# Remodelling a minibinder against a cis-CaaD-like tautomerase domain

The starting design was a 79-residue minibinder that lay with its second and third helices against a tautomerase cis-CaaD-like domain-containing protein from leotiomyceta.

Target sequence: MPLWLIFHPEGTFETPQDKQALTADITSLYTGGGLPPFYVVVQFITQPLSHIFVGGKNPSPDKPFIRFAVDHLAVHFGDDGARKLRVINRLDDLIKPHVADKGYDWEFHIDETPRELWKINGFIPPPHGSEAEKTWAKENKASEWAGKP

Starting binder: MEKRKREEIIQVLKDFADTLPEADKRQAQAFIFGAQEFYGDSLTDDPMLFQIEQLIELLGEHKEKLDKVYERAKEIIAR

Folding the sequences together gives this model.
């Protein structure tokens, strides 16, 4: 499960095409890593500008602020600072065409949730890189598998 | 899969990505980065070929080129 919660004001990401363009880039990143496509959840959460505060103030309508809350359950980076830096630099490059190039301010962070605290449709997800995970990716759905805890 | 073979397949994917229009290239480049950084602890041949199959689903209009990438990856793995 990569979960992307994208908090954005009205007037940004308004069209299905804008949403789909960012979602396609996000999905490609994780499927490249071998994750089933259905693991990738992207939710656009539209807010009135008056509900968004940065430094105690509403952002100007001319400079909308986009906030990405990303949570990784399926893949963790461990204690590898160089890998973390490469990942955040890549996410920056992935996001930038959809925000900075449109004149928006943006900020993201990546949380990591223990894999053991995760279920999909009542199933425990298999280990990353396992044969069961490849089956889930090929079928694009959760299913029963052997070797569960 | 040996690190050298994996890197060679990644280079094949990068060469493919360089042939694409900008939006498709971005998707392929994101995919390649995922293959480099989010690949599981398993270094078997199956994950890479499977990942290329998923790329074919994402970039279906480039299927002819991607089928060649898939066959090239199989050749590299088999050596």

Binder helix 2 supplied most of the interface. Its A30 and F31 rested on the target helix spanning A24 to G33, while its F33 and F38 reached hydrophobic target residues, including L29 and V87. Salt bridges joined binder R26 to target D25 and binder E37 to target R86. From helix 3, Q51 hydrogen-bonded to the backbone of target G32, and F50 lay against target A137 and K138.

Each step altered the template, meaning the best design so far. All structures and outcomes here are model predictions, untested by experiment.

## Step 1: E37→D

Binder E37 paired with target R86 and made a backbone hydrogen bond to target R83. Modelled in complex, the E37→D variant seemed no different as a binder, and the template stayed. The shorter acid paired with target R90 instead, suggesting that this arginine-rich patch offered alternative partners.

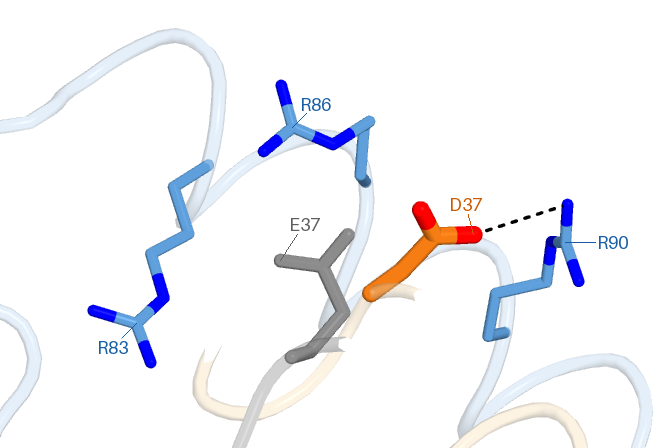
E37→D beside target R83, R86 and R90, with the old side chain gray, the new one orange and target residues blue. Only one of the repeated predictions is pictured each time, with dashes for its possible hydrogen bonds; the text goes by what most predictions agree on, which may be fewer bonds.

## Step 2: F31→Y

Binder F31 rested on target S28, T31 and G32. The F31→Y variant was predicted to engage the target far less strongly than the template did. Tyrosine lost target S28, as did binder A30 and L58. The added hydroxyl may have been hard to accommodate where the helices met.

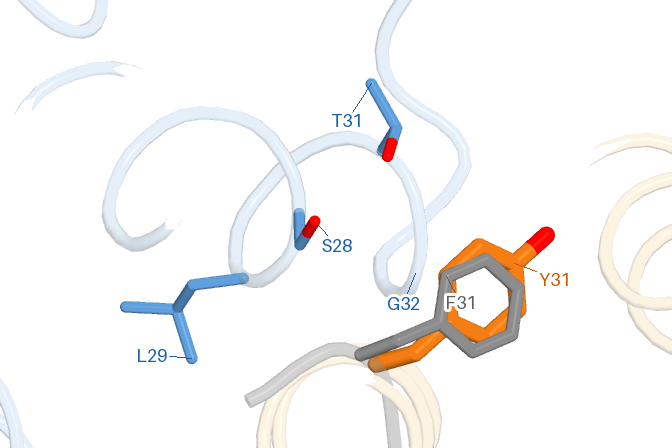
F31→Y with target S28, L29, T31 and G32.

## Step 3: Q27→R and P47→G

Binder Q27 in helix 2 touched target A24, and binder P47 in helix 3 grazed target K134. Computationally, the binder carrying both changes compared favorably with the template and replaced it. R27 kept target A24, adding a salt bridge to target D25 and a backbone hydrogen bond to target S28. G47 had no lasting contact. Charge pairing was a plausible cause, although neither change was tried alone.

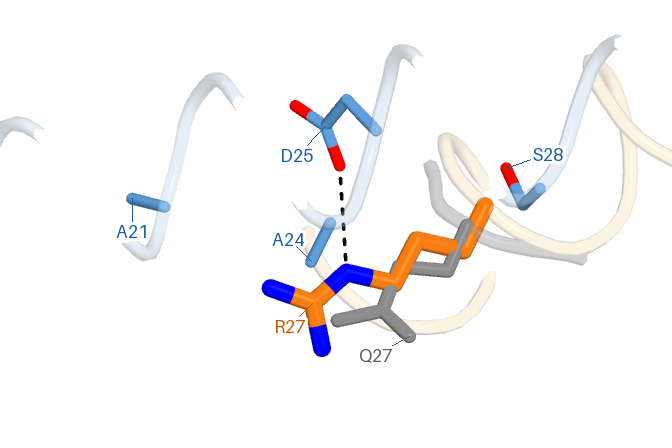
Q27→R with target A21, A24, D25 and S28.

## Step 4: R26→L and F38→M

Binder R26 paired with target D25 and touched target P97, while binder F38 sat among target L29, Y30, G33, V75 and F77. Predicted binding under these changes was severely impaired. The binder could not be placed reliably, leaving no contacts to interpret. Losing a salt bridge, a well-enclosed ring or both could have been responsible.

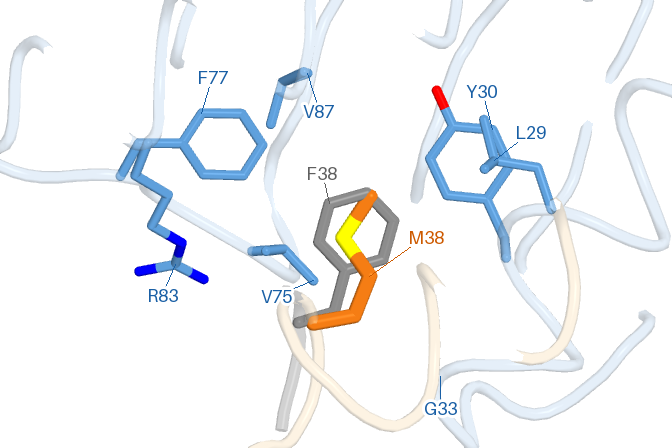
F38→M with target L29, Y30, V75, F77 and their neighbors.

## Step 5: A35→L

Binder A35 in helix 2 shared a backbone-to-backbone hydrogen bond with target G32. The modelled A35→L variant was seemingly a stronger binder and became the template. That bond persisted, and binder F38 gained contact with target V87. Leucine made no new contact itself, so it may have helped indirectly by steadying the helix.

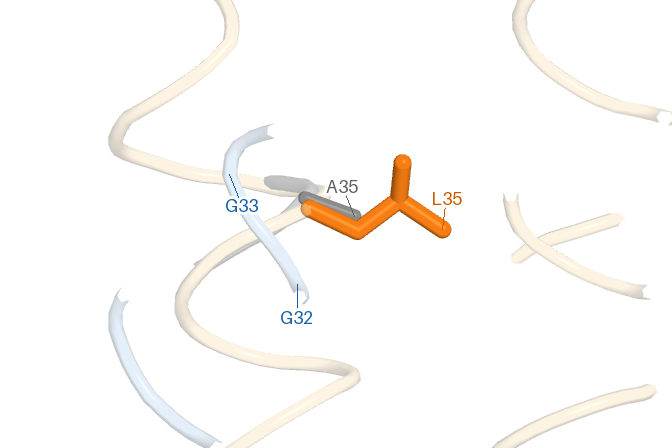
A35→L with target G32 and G33.

## Step 6: R26→H and G47→N

Binder R26 contacted target D25 and P97, and binder G47 only brushed target K134. The double variant was predicted to engage the target more strongly than the template did, and both changes were kept. H26 hydrogen-bonded to target D25 and the backbone of target L94, nestling against both and target P97. N47 stayed peripheral, while binder F50 gained target K134. The compact polar ring may have suited this site, but its share of the gain was not isolated.

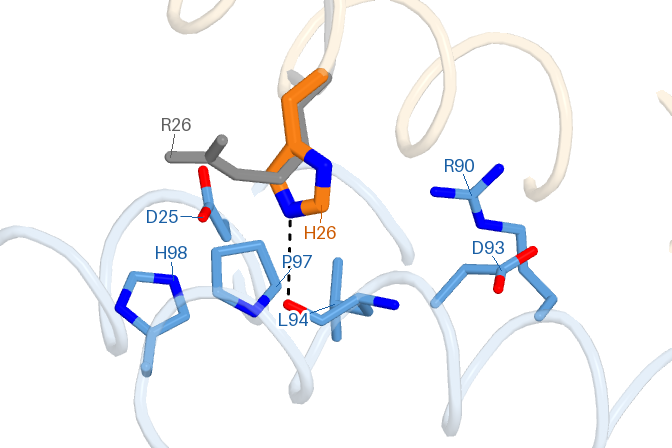
R26→H with target D25, L94, P97 and nearby residues.

## Step 7: F31→W and E57→R

Binder F31 covered target S28, T31 and G32, whereas binder E57 in helix 3 had no consistent partner. Computationally, the variant bound comparably to the template, which was retained. W31 touched only target G32, and R57 came near the like-charged target K138. New contacts, including binder Y39 with target H128, may have offset these drawbacks.

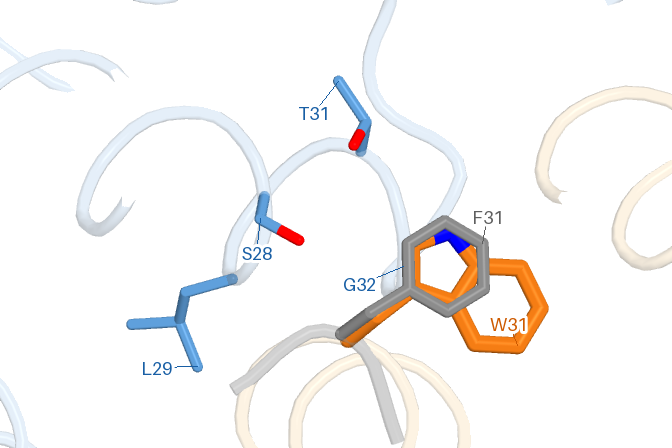
F31→W with target S28, L29, T31 and G32.

## Step 8: E37→Q and Q51→H

Binder E37 engaged target R83 and R86, and binder Q51 hydrogen-bonded to the backbone of target T31 and G32. Predicted binding under the two changes was greatly impaired, and no trustworthy arrangement of the complex emerged. Glutamine removed a charge facing the arginines, and histidine may have missed the backbone bonds. Either could have mattered.

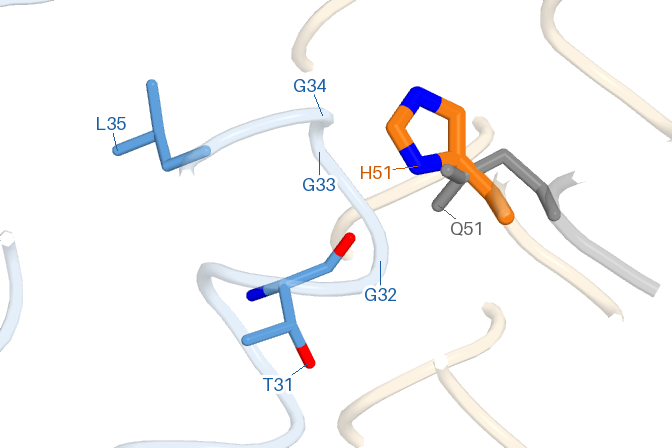
Q51→H with the target stretch from T31 to L35.

## Step 9: F31→W

Binder F31, lying on target S28, T31 and G32, was now changed to tryptophan alone. Modelled with the target, the variant seemed no different as a binder and was not adopted. W31 touched target S28 and G32, and binder Y39 reached target H128. The site apparently had room for a larger ring without rewarding it.

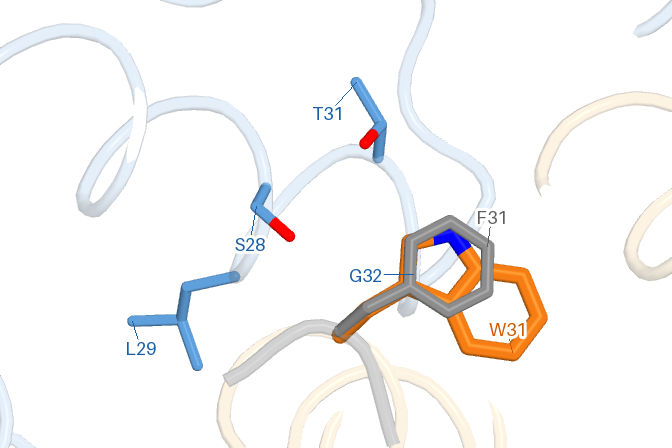
F31→W beside target S28, L29, T31 and G32.

## Step 10: F31→W, E37→V, F50→R and L58→H

In helix 2, F31 lay on target S28, T31 and G32, and E37 paired with target R86. In helix 3, F50 touched target K134 and K138, and L58 skimmed target S28. The variant was predicted to engage the target far less strongly than the template did.

V37 touched target V87 but could form no salt bridge, R50 sat beside the positive target K134, and H58 found no partner. Binder R27 also lost its bridge to target D25. Since W31 was tolerated alone, poorer charge matching was a likely contributor.

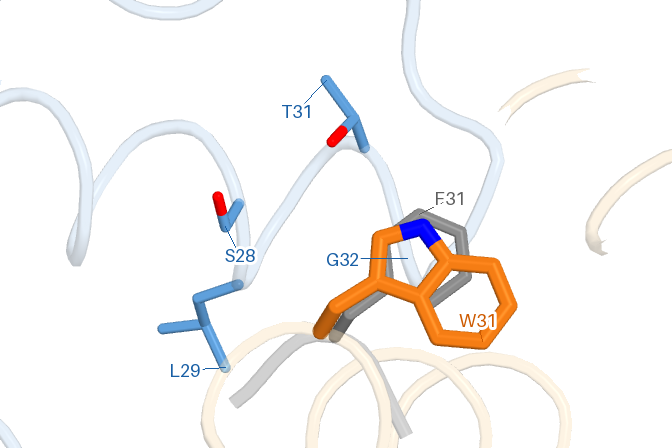
F31→W against target S28, L29, T31 and G32.

## Step 11: R27→L, F31→K, D46→S and Q51→N

Binder R27 paired with target D25, binder F31 and Q51 both engaged target T31 and G32, and binder D46 in helix 3 grazed target K134. Computationally, this variant compared very unfavorably with the template. K31 hydrogen-bonded to the backbone of target G32, and S46 to target K134, but L27 and N51 scarcely reached the target. Binder H26 lost its hydrogen bonds too. The new bonds probably could not repay so many losses.

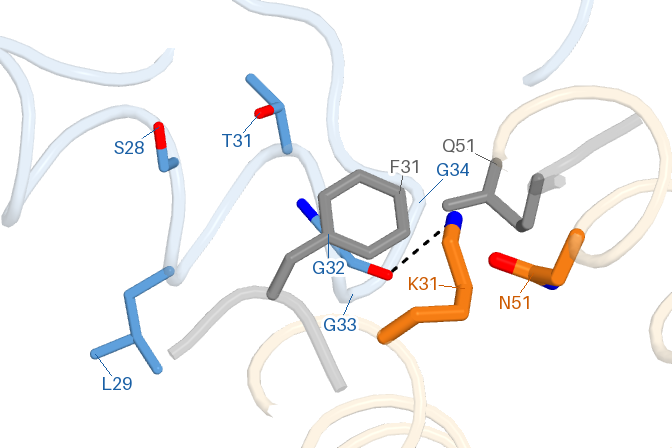
F31→K and Q51→N with target S28, L29 and T31 to G34.

## Step 12: L35→Q

Binder L35 met target G32 through its backbone. Predicted binding under L35→Q was sharply impaired. The backbone bond survived, and the small shifts elsewhere did not explain so large a drop. Together with step 5, this suggested that leucine's nonpolar bulk mattered, perhaps for the binder's own packing.

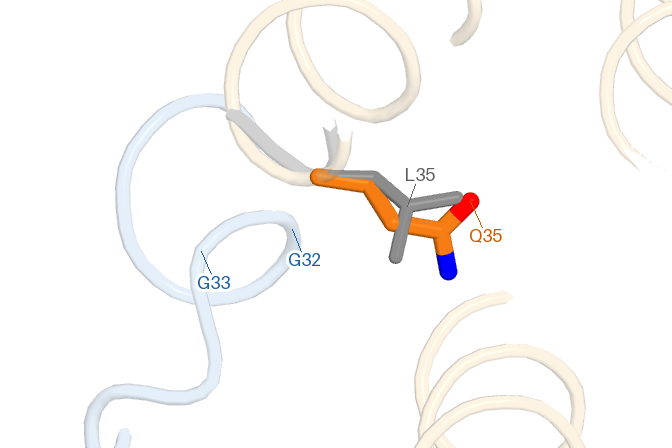
L35→Q with target G32 and G33.

## Step 13: R27→F, A30→V, G34→K and D46→V

Binder R27 paired with target D25, and binder A30 sat on target L29. Binder G34 lightly touched target L29, G32 and G33, as binder D46 did target K134. The modelled variant was seemingly a much weaker binder, with no dependable placement. Larger side chains at binder positions 30 and 34 may have pushed the helices apart, though the other changes could also have contributed.

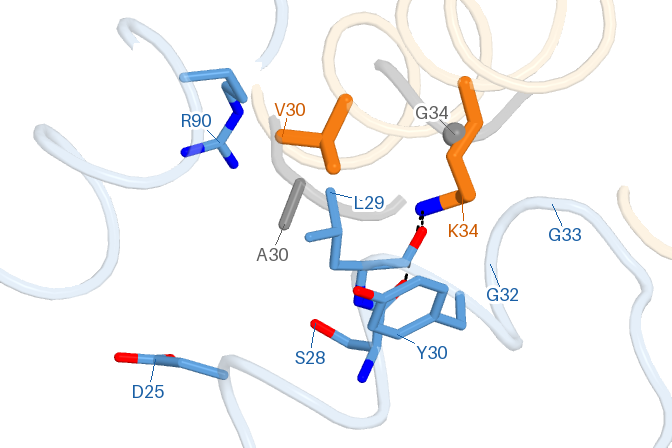
G34→K and A30→V with target S28, L29, G32, G33 and surrounding residues.

## Step 14: F31→Q and L35→Y

Binder F31 rested on target S28, T31 and G32, and binder L35 bonded to the backbone of that glycine. The variant was predicted to engage the target much less strongly than the template did. Y35 kept the bond, but Q31 touched only target G32, and binder R27 lost contacts with target A24 and S28. Both changes added polar groups where nonpolar ones seemed preferred.

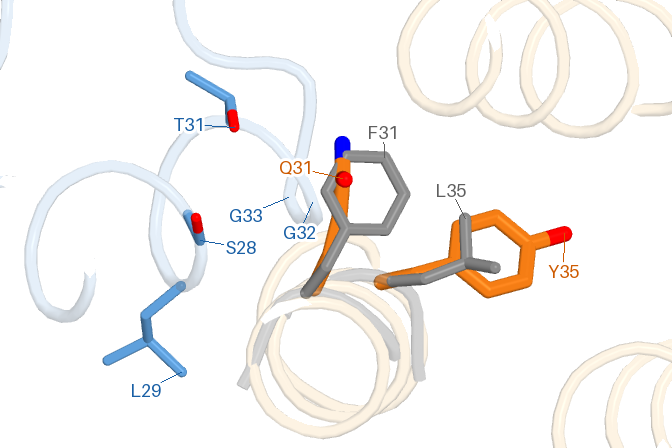
F31→Q and L35→Y with target S28, L29 and T31 to G33.

## Step 15: Y39→F and F50→E

Binder Y39 in helix 2 lay over target G33 and G34, and binder F50 against target K134 and K138. Computationally, the variant bound comparably to the template, which stayed. F39 kept both glycine contacts, while E50 formed no stable contact despite the nearby lysines. Neither the hydroxyl at 39 nor the ring at 50 appeared essential.

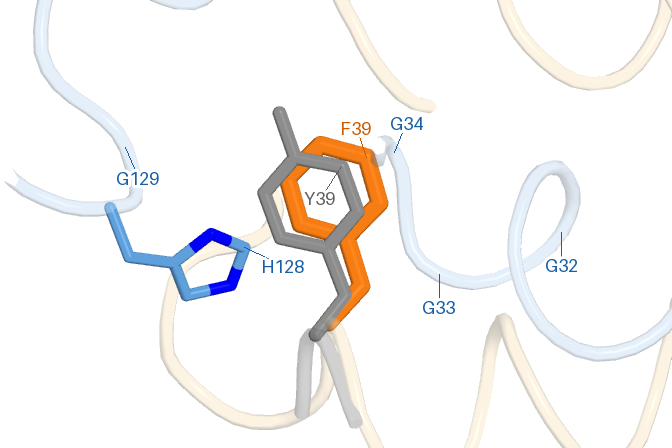
Y39→F with target G32 to G34, H128 and G129.

## Step 16: H26→R and Q29→R

Binder H26 fitted against target D25, L94 and P97, while binder Q29 in helix 2 just reached target R90. Predicted binding under this pair was impaired. R26 formed a salt bridge to target D25 but lacked histidine's other partners, and R29 made no regular contact. The cost could have come from those losses or from placing positive charge near target R90.

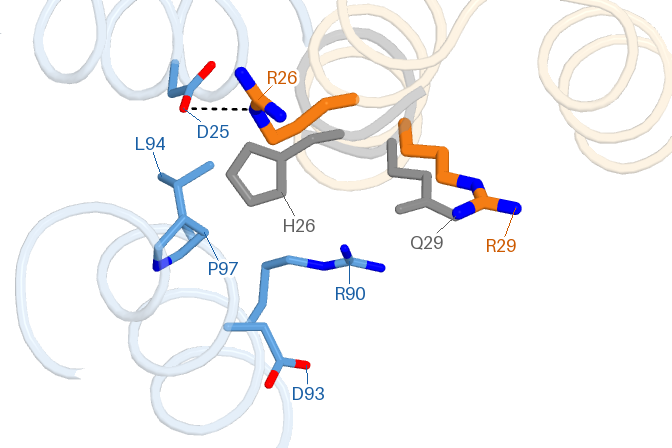
H26→R and Q29→R with target D25, R90, D93, L94 and P97.

## Step 17: R27→N and Q29→K

Binder R27 contacted target A24, D25 and S28, and binder Q29 brushed target R90. Modelled in complex, the variant was seemingly a weaker binder. N27 made only a hydrogen bond to target S28, and K29 remained at the edge of target R90. The missing salt bridge and like-charge repulsion were both plausible causes.

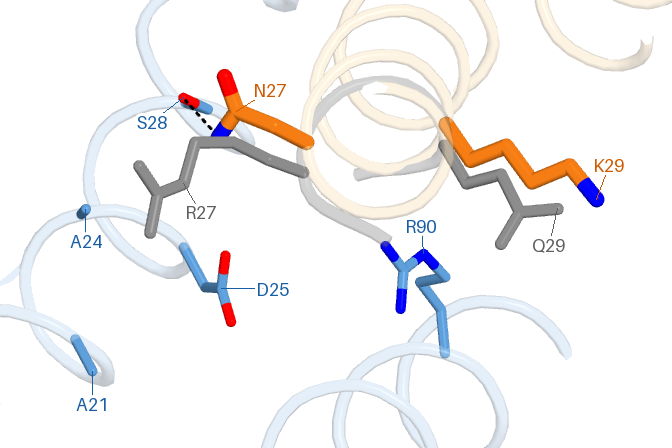
R27→N and Q29→K with target A21, A24, D25, S28 and R90.

## Step 18: H26→R, F31→W, Q54→M and L58→E

Binder H26 touched target D25, L94 and P97, and binder F31 covered target S28, T31 and G32. In helix 3, Q54 had no settled contact and L58 grazed target S28. The variant was predicted to engage the target more strongly than the template did, and all four changes were kept.

M54 lay against target A137 and K138, and E58 hydrogen-bonded to target S28 and T31. R26 paired with target D25 while binder R27 lost that bridge, and W31 rested on target S28 and G32. The gain may have come from helix 3, with methionine supplying nonpolar surface and glutamate accepting hydrogen bonds, but no single change could be credited.

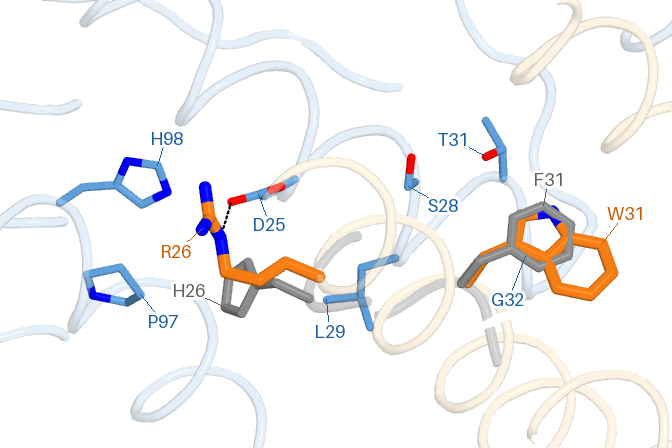
H26→R and F31→W with target D25, S28, G32, P97 and adjacent residues.

## The resulting design

Step 18 gave the best design overall, predicted to bind far better than the start. Its net changes were Q27→R, F31→W, A35→L, P47→N, Q54→M and L58→E.

Final binder: MEKRKREEIIQVLKDFADTLPEADKRRAQAWIFGLQEFYGDSLTDDNMLFQIEMLIEELGEHKEKLDKVYERAKEIIAR

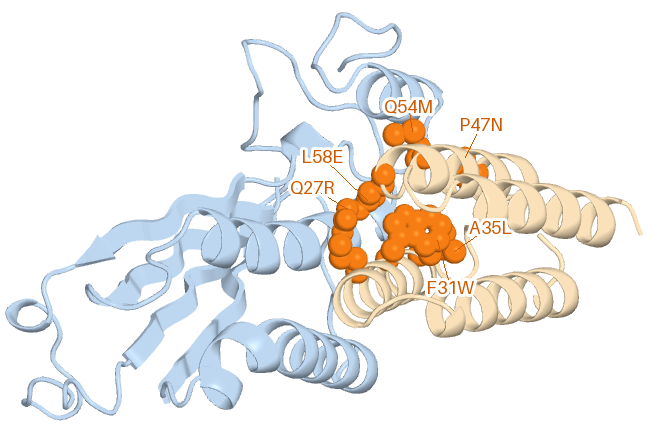
The final complex, with the target pale blue, the binder pale orange and side chains that differ from the start as orange spheres.

## What this target wants from a binder

The predictions favored a helix with a nonpolar center laid along target S28 to G33. Binder F33 and F38 carried the packing around target L29, with small residues at binder positions 30 and 34, although none of these was varied alone. Single changes gave firmer evidence: binder position 31 accepted phenylalanine or tryptophan but not tyrosine, and position 35 preferred leucine to alanine and fared badly with glutamine.

Around that center, the favored binders matched the target's polar groups. They had arginine or histidine at 26 and arginine at 27 near target D25, an acid at 37 facing the target's arginines, and glutamine at 51 to reach the backbone of target T31 and G32. The best also had methionine at 54 and glutamate at 58, while the ring at 50 appeared dispensable.

Combined changes suggested, less certainly, what to avoid in the binder: removing the charge at 37 or the ring at 38, replacing R27 with an uncharged residue, crowding 30 and 34, and placing positive charge at 29 or 50, near target R90 and K134 respectively.